# Fitting a nanobody to ClpS

The nanobody covers a mostly helical patch on ClpS, the ATP-dependent Clp protease adaptor from Planctomycetota. Hydrophobic side chains sit there among glutamates, beside a polar loop.

Target sequence: MSDNAQKGSQQVDTRTEVAVATAPAPEQVEPRHLPQYRVILHNDDNNTFEHVILTIIQLTTLNETDAVQRTIEAHETGCALLLVTHKERAELYVEQFQSASLTVTIEPVE

Starting nanobody: QVQLVESGGGLVQVGGSLRLSCVVSGSIFSSSLMGWYRQAPGKRREMVADILSNGNTNYAGSVKGRFTISRDNAKKTSYLQMNNVKPEDTGVYYCRLYYRGQYWGQGTQVTVSS

In silico complex, binder last:
Amino acid sequence: MSDNAQKGSQQVDTRTEVAVATAPAPEQVEPRHLPQYRVILHNDDNNTFEHVILTIIQLTTLNETDAVQRTIEAHETGCALLLVTHKERAELYVEQFQSASLTVTIEPVE
Amino acid sequence: QVQLVESGGGLVQVGGSLRLSCVVSGSIFSSSLMGWYRQAPGKRREMVADILSNGNTNYAGSVKGRFTISRDNAKKTSYLQMNNVKPEDTGVYYCRLYYRGQYWGQGTQVTVSS
């Protein structure tokens, strides 16, 4: 799928660190495969759908439509992919979701 | 026990309007996600619309701008207002409620005719 534009969210930089748009030169011709991790939400029977949906919106850049879809998918199939990111951020998601009483696991994309 | 009962289905002409209702019996309505799904002949059941307890709504692209979901927490009722209906809207419409588990109604038939 060549249409990879995520609608909406670009993270707002903290402080004065603007996104570094380096000068116009494309840096690399060959794509690099960096280790990526899937962040996977698991169903549970204790939390309400609304708690799950709002937590996803609070912790991730998913919009409400996508958060609802992922919450329903997790309930119907047992789990749902939330996003893919690098290892440190994926590990932080596990901790953040656990603090909201939700179960998230990570696995390498490989 | 939670039970969902849909009503309001029937025959409607292309371009016309119809309002579906789903009455929920039980005590968990006020903290629940309510939804409407539909199943056309020969197709899989698909999401049409949903509404959170705070009133936020989501719609399938095929119905956006034509259908409106709403809820009345005092009456424990979810509504699907179907406007400007098209032949592809024909199918069985199911009410769905999510709280900690999920619940389905029995469905109500909507048939769009020219």
């Amino acid at each position: 799928m060549s249409d990879n534009a995520q609608k909406g969210s670009q993270q707002v930089d903290t402080r004065t660190e603007v996104a570094v748009a380096t000068a116009p030169a494309p840096e690399q011709v060959e794509p690099r495969h960096l280790p990526q991790y899937r962040v996977i939400l698991h169903n549970d029977d204790n939390n309400t759908f609304e708690h799950v949906i709002l937590t996803i919106i609070q912790l991730t850049t998913l919009n409400e439509t996508d958060a609802v879809q992922r919450t329903i998918e997790a309930h119907e199939t047992g789990c749902a992919l939330l996003l893919v990111t690098h290892k440190e951020r994926a590990e932080l998601y596990v901790e953040q979701f656990q603090s909201a009483s939700l179960t998230v696991t990570i696995e390498p994309v490989e | 026990q939670v039970q969902l009962v849909e009503s309001g289905g029937g025959l409607v002409q292309v371009g016309g309007s119809l309002r579906l209702s789903c009455v929920v019996s039980g005590s968990i309505f006020s903290s629940s996600l309510m939804g409407w799904y539909r199943q056309a002949p020969g197709k899989r059941r698909e999401m049409v619309a949903d509404i959170l307890s705070n009133g936020n709504t989501n719609y399938a692209g095929s119905v956006k701008g034509r259908f409106t979901i709403s809820r009345d927490n005092a009456k424990k009722t979810s509504y699907l207002q179907m406007n400007n209906v098209k032949p592809e809207d024909t199918g069985v419409y199911y009410c769905r409620l999510y709280y900690r588990g999920q619940y389905w109604g029995q469905g109500t038939q909507v048939t769009v005719s020219s």

Numbering is sequential along each chain rather than by an antibody scheme. The target's helices present Phe49, Glu50, Glu64, Thr65, Val68, Ile72, His75 and Glu76, and the loop spans Asp44 to Thr48. All structures and binding outcomes here are computed predictions, not measurements. Each variant is made from the best design so far, called the parent, and compared with it.

## 1. S53T/R96D

Q: Is S53T/R96D predicted to bind better than the parent, worse, or the same?

A: Worse. The parent's Ser53 in CDR2 hydrogen-bonds to target Glu50, and its Arg96 in CDR3 forms a salt bridge with Glu76. Aspartate probably repels that glutamate, but the variant has no reliable pose, and either swap could be responsible.

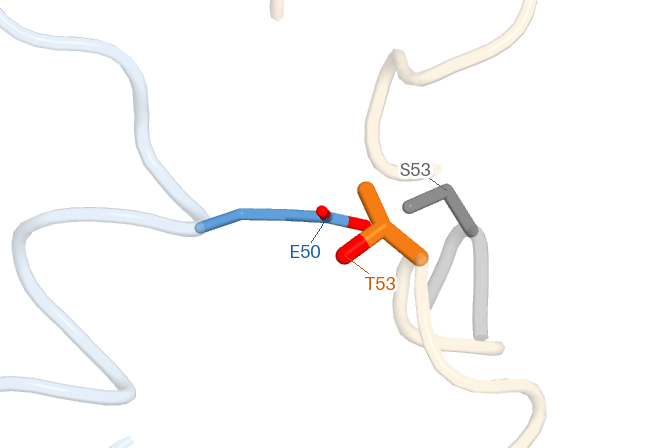
S53T overlaid on the parent's pose beside target Glu50, with the old side chain gray, the new one orange and the target blue. Dashes in these pictures mark polar contacts in a single prediction; the description keeps to bonds found in a majority of the models.

## 2. S32A/T57A

Q: How would S32A/T57A change engagement with the target?

A: It strengthens predicted engagement and becomes the parent. Binder position 32 in CDR1 only grazes target Glu50 before and after, and position 57 in CDR2 makes no lasting contact. The contacts do not explain the gain.

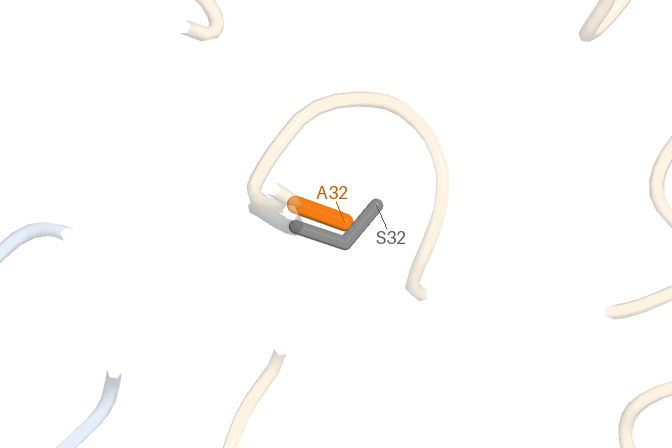
S32A, with no target residue near enough to draw.

## 3. S53V/Y99F

Q: Does S53V/Y99F favor binding or disfavor it?

A: It strongly disfavors modelled binding, leaving no dependable pose. Valine lacks the hydroxyl that binder Ser53 offers target Glu50, a plausible cost. However, CDR3's Tyr99, which rests on target Thr48 and pairs backbones with Phe49, also loses its hydroxyl.

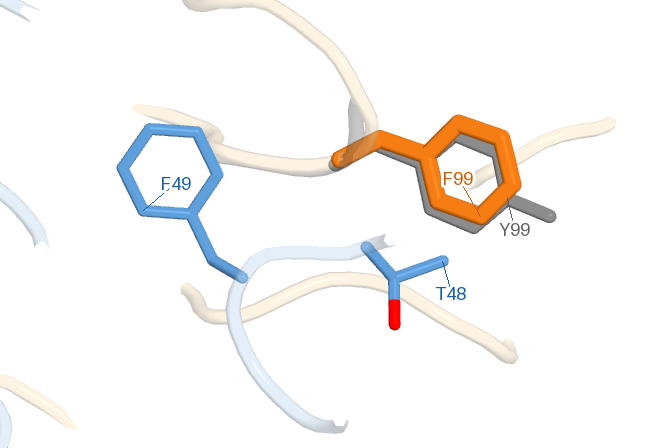
Y99F beside target Thr48 and Phe49.

## 4. N56S/G101S

Q: Is N56S/G101S better than the parent, worse, or the same?

A: Better, by prediction, and both swaps are kept. In CDR2, Ser56 retains asparagine's hydrogen bond to target Glu64 without the packing. In CDR3, Ser101 brushes target Phe49 and His75 as glycine does. Neither change clearly explains the improvement.

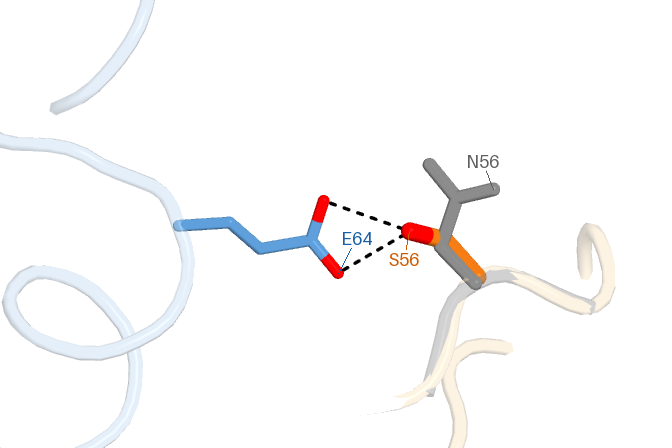
N56S beside target Glu64.

## 5. R100I

Q: What would R100I do to engagement?

A: It greatly weakens predicted engagement. CDR3's Arg100 lies against target Asn46 and Thr48 and hydrogen-bonds to the Asn46 backbone. Isoleucine's side chain cannot donate that bond, which may be why no convincing pose emerges.

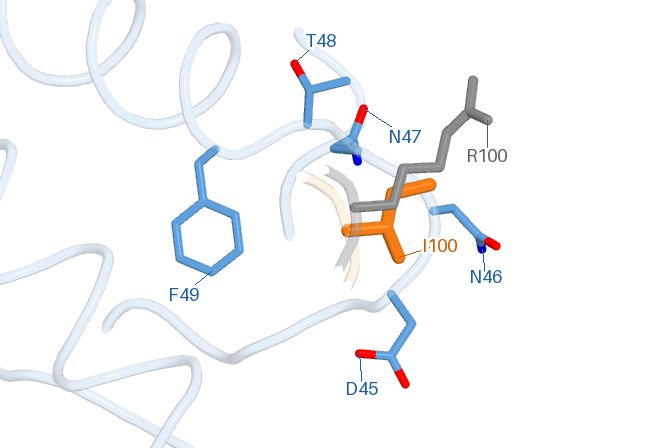
R100I overlaid on the parent's pose near target Asp45 through Phe49.

## 6. R100S

Q: Does R100S help binding or hinder it?

A: It sharply hinders predicted binding. Serine only skims the target loop, Phe49 and His75, losing arginine's packing and its bond to Asn46. Binder Asn58 also loses a hydrogen bond to target Glu64. Polarity without reach seems insufficient.

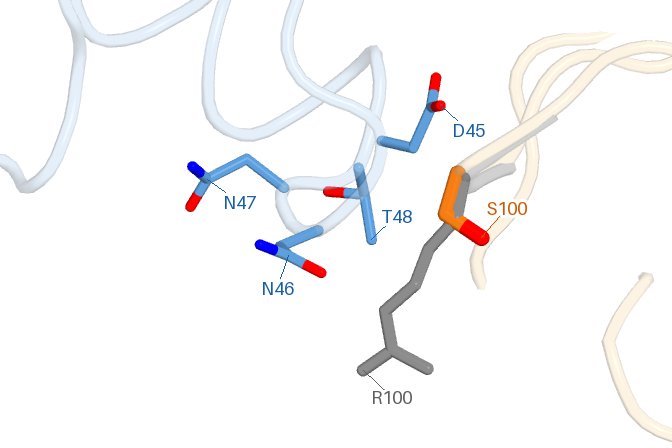
R100S beside target Asp45, Asn46, Asn47 and Thr48.

## 7. S53R/Y98G

Q: How does S53R/Y98G compare with the parent in predicted binding?

A: Far worse, with no trustworthy pose. Glycine removes the CDR3 ring that covers target Phe49 and Ile72. Arginine could complement target Glu50 in charge, but may be too long to replace binder Ser53. The two effects cannot be separated.

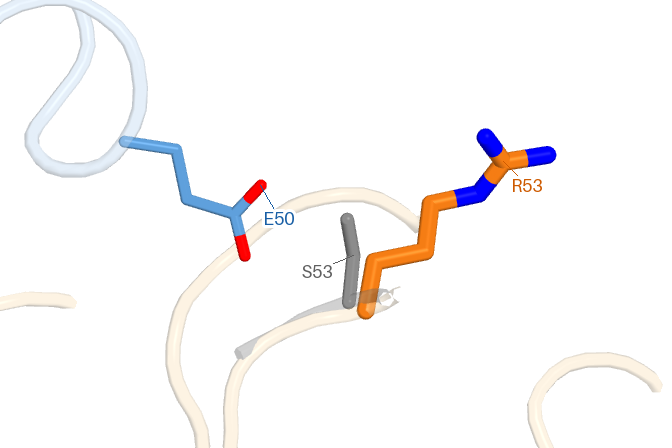
S53R overlaid on the parent's pose beside target Glu50.

## 8. R100L

Q: How would R100L change engagement?

A: It greatly weakens modelled engagement, and the binder's placement is uncertain. Leucine offers hydrocarbon for packing, but presumably cannot make up for arginine's hydrogen bond to the backbone of target Asn46.

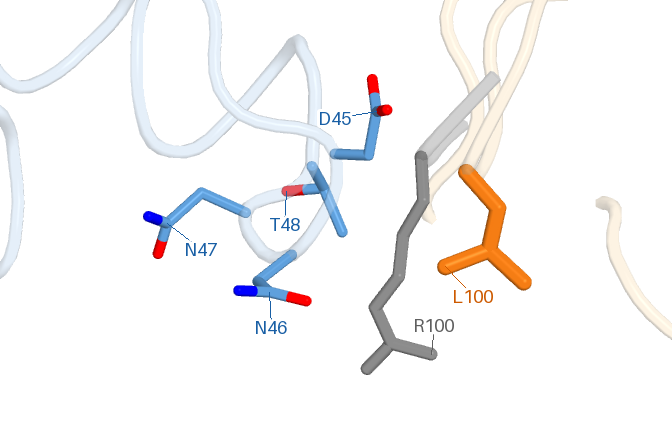
R100L overlaid on the parent's pose near target Asp45 through Thr48.

## 9. Q102S

Q: Does Q102S favor binding or disfavor it?

A: It favors predicted binding and is carried forward. CDR3's Gln102 leans on target His75, and serine keeps that contact while adding a hydrogen bond. The shorter side chain probably places its polar group better for the histidine.

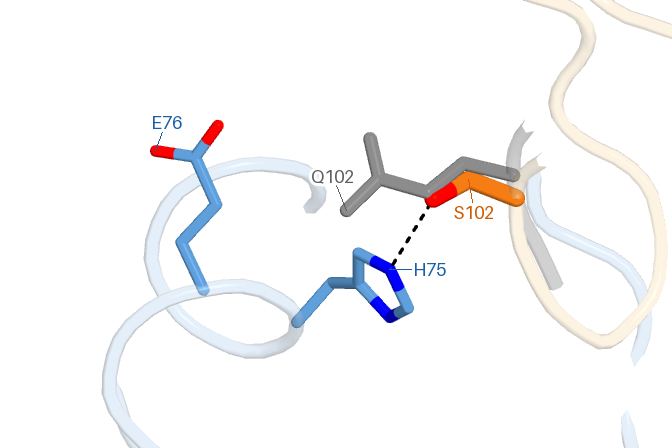
Q102S beside target His75 and Glu76.

## 10. Y99V/S102Y

Q: Is Y99V/S102Y expected to bind better, worse, or the same?

A: Far worse. Binder Val99 keeps the backbone bond to target Phe49 but loses tyrosine's packing against Thr48. Binder Tyr102 contacts Phe49, His75 and Glu76, trading the His75 hydrogen bond for one to Glu76, while binder Asn58 gains packing against Glu64. The added contacts apparently do not repay the losses.

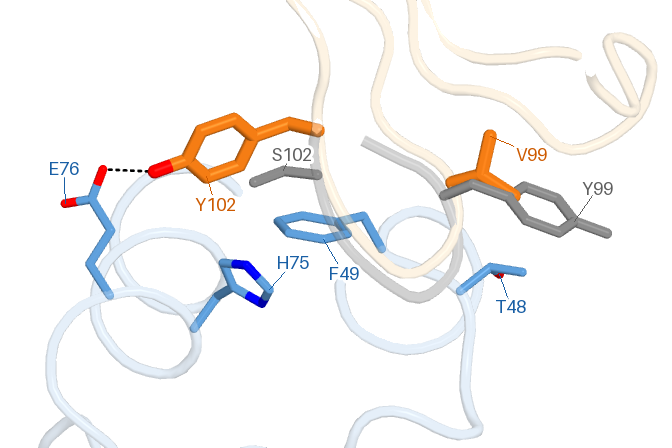
Y99V/S102Y with target Thr48, Phe49, His75 and Glu76.

## 11. R100L

Q: How would R100L affect engagement now that the parent carries Ser102?

A: It again weakens predicted engagement severely, with no settled pose. The bond gained at target His75 does not appear to compensate for removing arginine from the Asn46 loop.

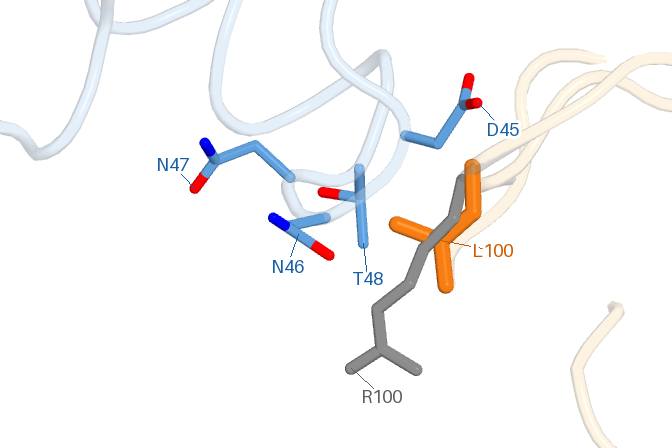
R100L overlaid on the Ser102 parent's pose near target Asp45 through Thr48.

## 12. R96N/Y98F

Q: Does R96N/Y98F work for binding or against it?

A: Heavily against, in the prediction, and no reliable pose results. Asparagine cannot reproduce binder Arg96's salt bridge to target Glu76, whereas phenylalanine retains a ring that could cover Phe49 and Ile72. The lost charge is the likelier cause, though it is not tested alone.

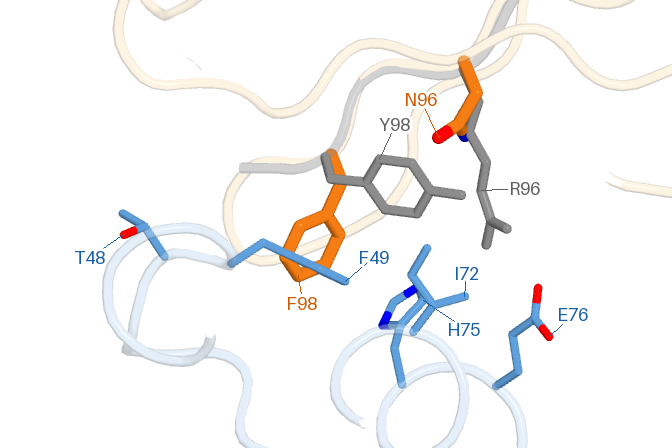
R96N/Y98F overlaid on the parent's pose near target Phe49, Ile72, His75 and Glu76.

## 13. D50W

Q: Is D50W better than the parent, worse, or the same?

A: Better in predicted binding, so it becomes the parent. CDR2's Asp50 hardly reaches target Val68, whereas tryptophan packs against Thr65 and Val68. Binder Leu52 also gains contact with Val68, while binder Asn58 loses its packing against Thr65. A broad ring probably suits this partly hydrophobic spot better than a carboxylate does.

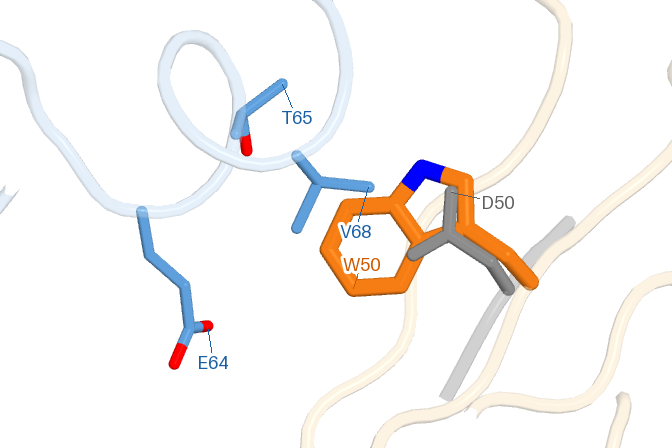
D50W beside target Glu64, Thr65 and Val68.

## 14. W50M/S102L

Q: How would W50M/S102L change engagement?

A: It greatly weakens computed engagement, and the pose shifts. Binder Met50 meets target Val68 and Ile72 but leaves Thr65, and binder Leu52 loses Val68. Binder Leu102 rests against Phe49 and His75 without serine's hydrogen bond. Either swap could drive the decline.

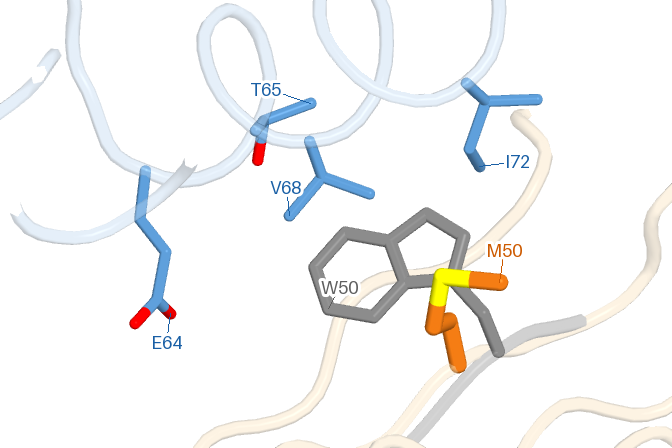
W50M beside target Glu64, Thr65, Val68 and Ile72.

## 15. L33M/W50Y

Q: Does L33M/W50Y favor predicted binding or disfavor it?

A: Neither, it seems, so the parent stays. In CDR1, Met33 keeps leucine's contact with target Ile72 and adds Val68. Binder Tyr50 retains Val68 and exchanges Thr65 packing for a hydrogen bond to Glu64, while binder Leu52 loses Val68. Gains and losses may cancel.

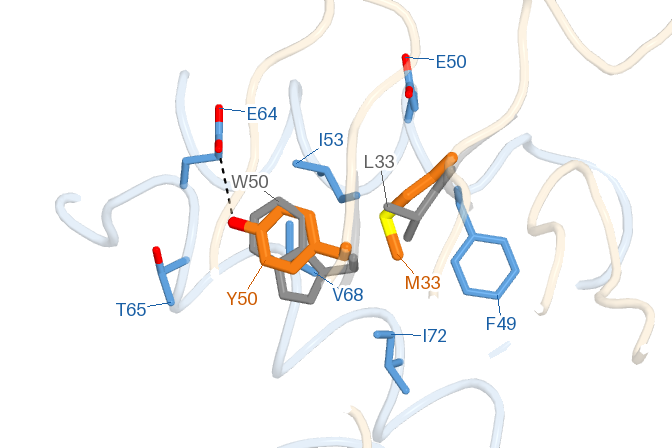
L33M/W50Y with target residues including Glu64, Thr65, Val68 and Ile72.

## 16. S31K

Q: Is S31K expected to bind better, worse, or the same?

A: About the same, and it is not kept. Serine and lysine at this CDR1 position both make only glancing contact with target Glu50, so the added charge yields no salt bridge.

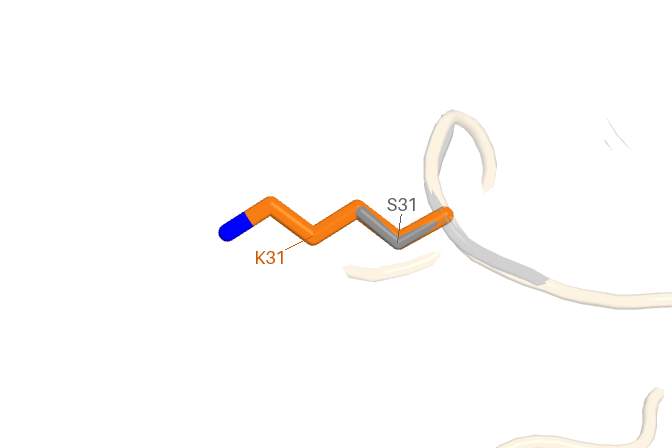
S31K, with no target residue near enough to draw.

## 17. W50F/R100L

Q: What would W50F/R100L do to engagement?

A: It weakens predicted engagement. Binder Leu100 lies along target Asn46, Asn47 and Thr48 but lacks arginine's hydrogen bond. Binder Phe50 covers Val68 and Ile72, leaving Thr65. Binder Leu52 loses Val68, while binder Asn58 gains Thr65 packing and a bond to Glu64. Earlier variants point to R100L as a cost, but the share due to W50F is unknown.

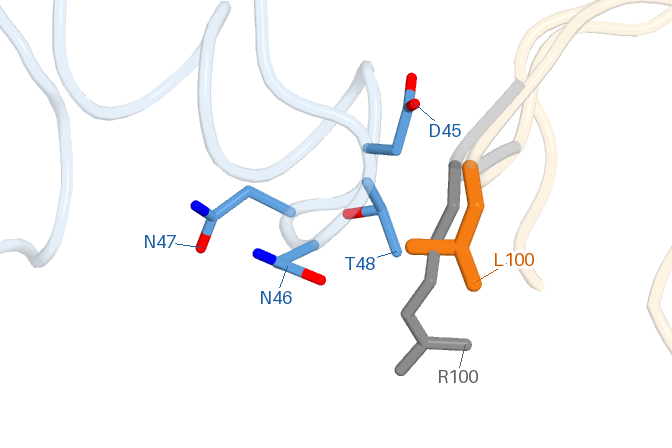
R100L beside target Asp45, Asn46, Asn47 and Thr48.

## What this target wants

The best design carries S32A/D50W/N56S/T57A/G101S/Q102S. Its interface is confidently modelled, and it is predicted to bind far better than the start.

Final nanobody: QVQLVESGGGLVQVGGSLRLSCVVSGSIFSSALMGWYRQAPGKRREMVAWILSNGSANYAGSVKGRFTISRDNAKKTSYLQMNNVKPEDTGVYYCRLYYRSSYWGQGTQVTVSS

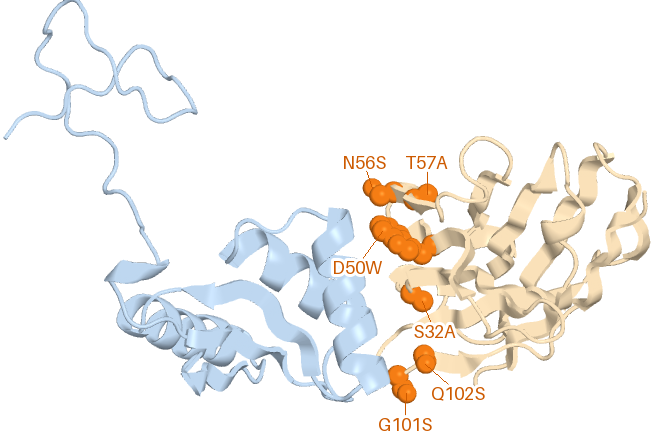
The final complex, with the target pale blue, the binder pale orange and side chains that differ from the start as orange spheres.

In CDR3, the predictions favor arginine at position 100, apparently because it can both lie along the target loop and hydrogen-bond to its backbone. They also favor a small hydroxyl side chain at 102, facing target His75. Binder Arg96 pairs with Glu76, Tyr98 covers Phe49, Ile72 and His75, and Tyr99 rests on Thr48, although support for keeping these three comes only from paired swaps.

In CDR2, they favor tryptophan at position 50 over target Thr65 and Val68, with tyrosine comparable when accompanied by Met33. Binder Leu52 adds packing, and the small polar Ser53 and Ser56 hydrogen-bond to target Glu50 and Glu64, respectively.

The predictions argue against short or purely hydrophobic replacements for binder Arg100. Less directly, they discourage removing the charge at 96, stripping the rings at 98 and 99, or adding bulk at 53 and 102.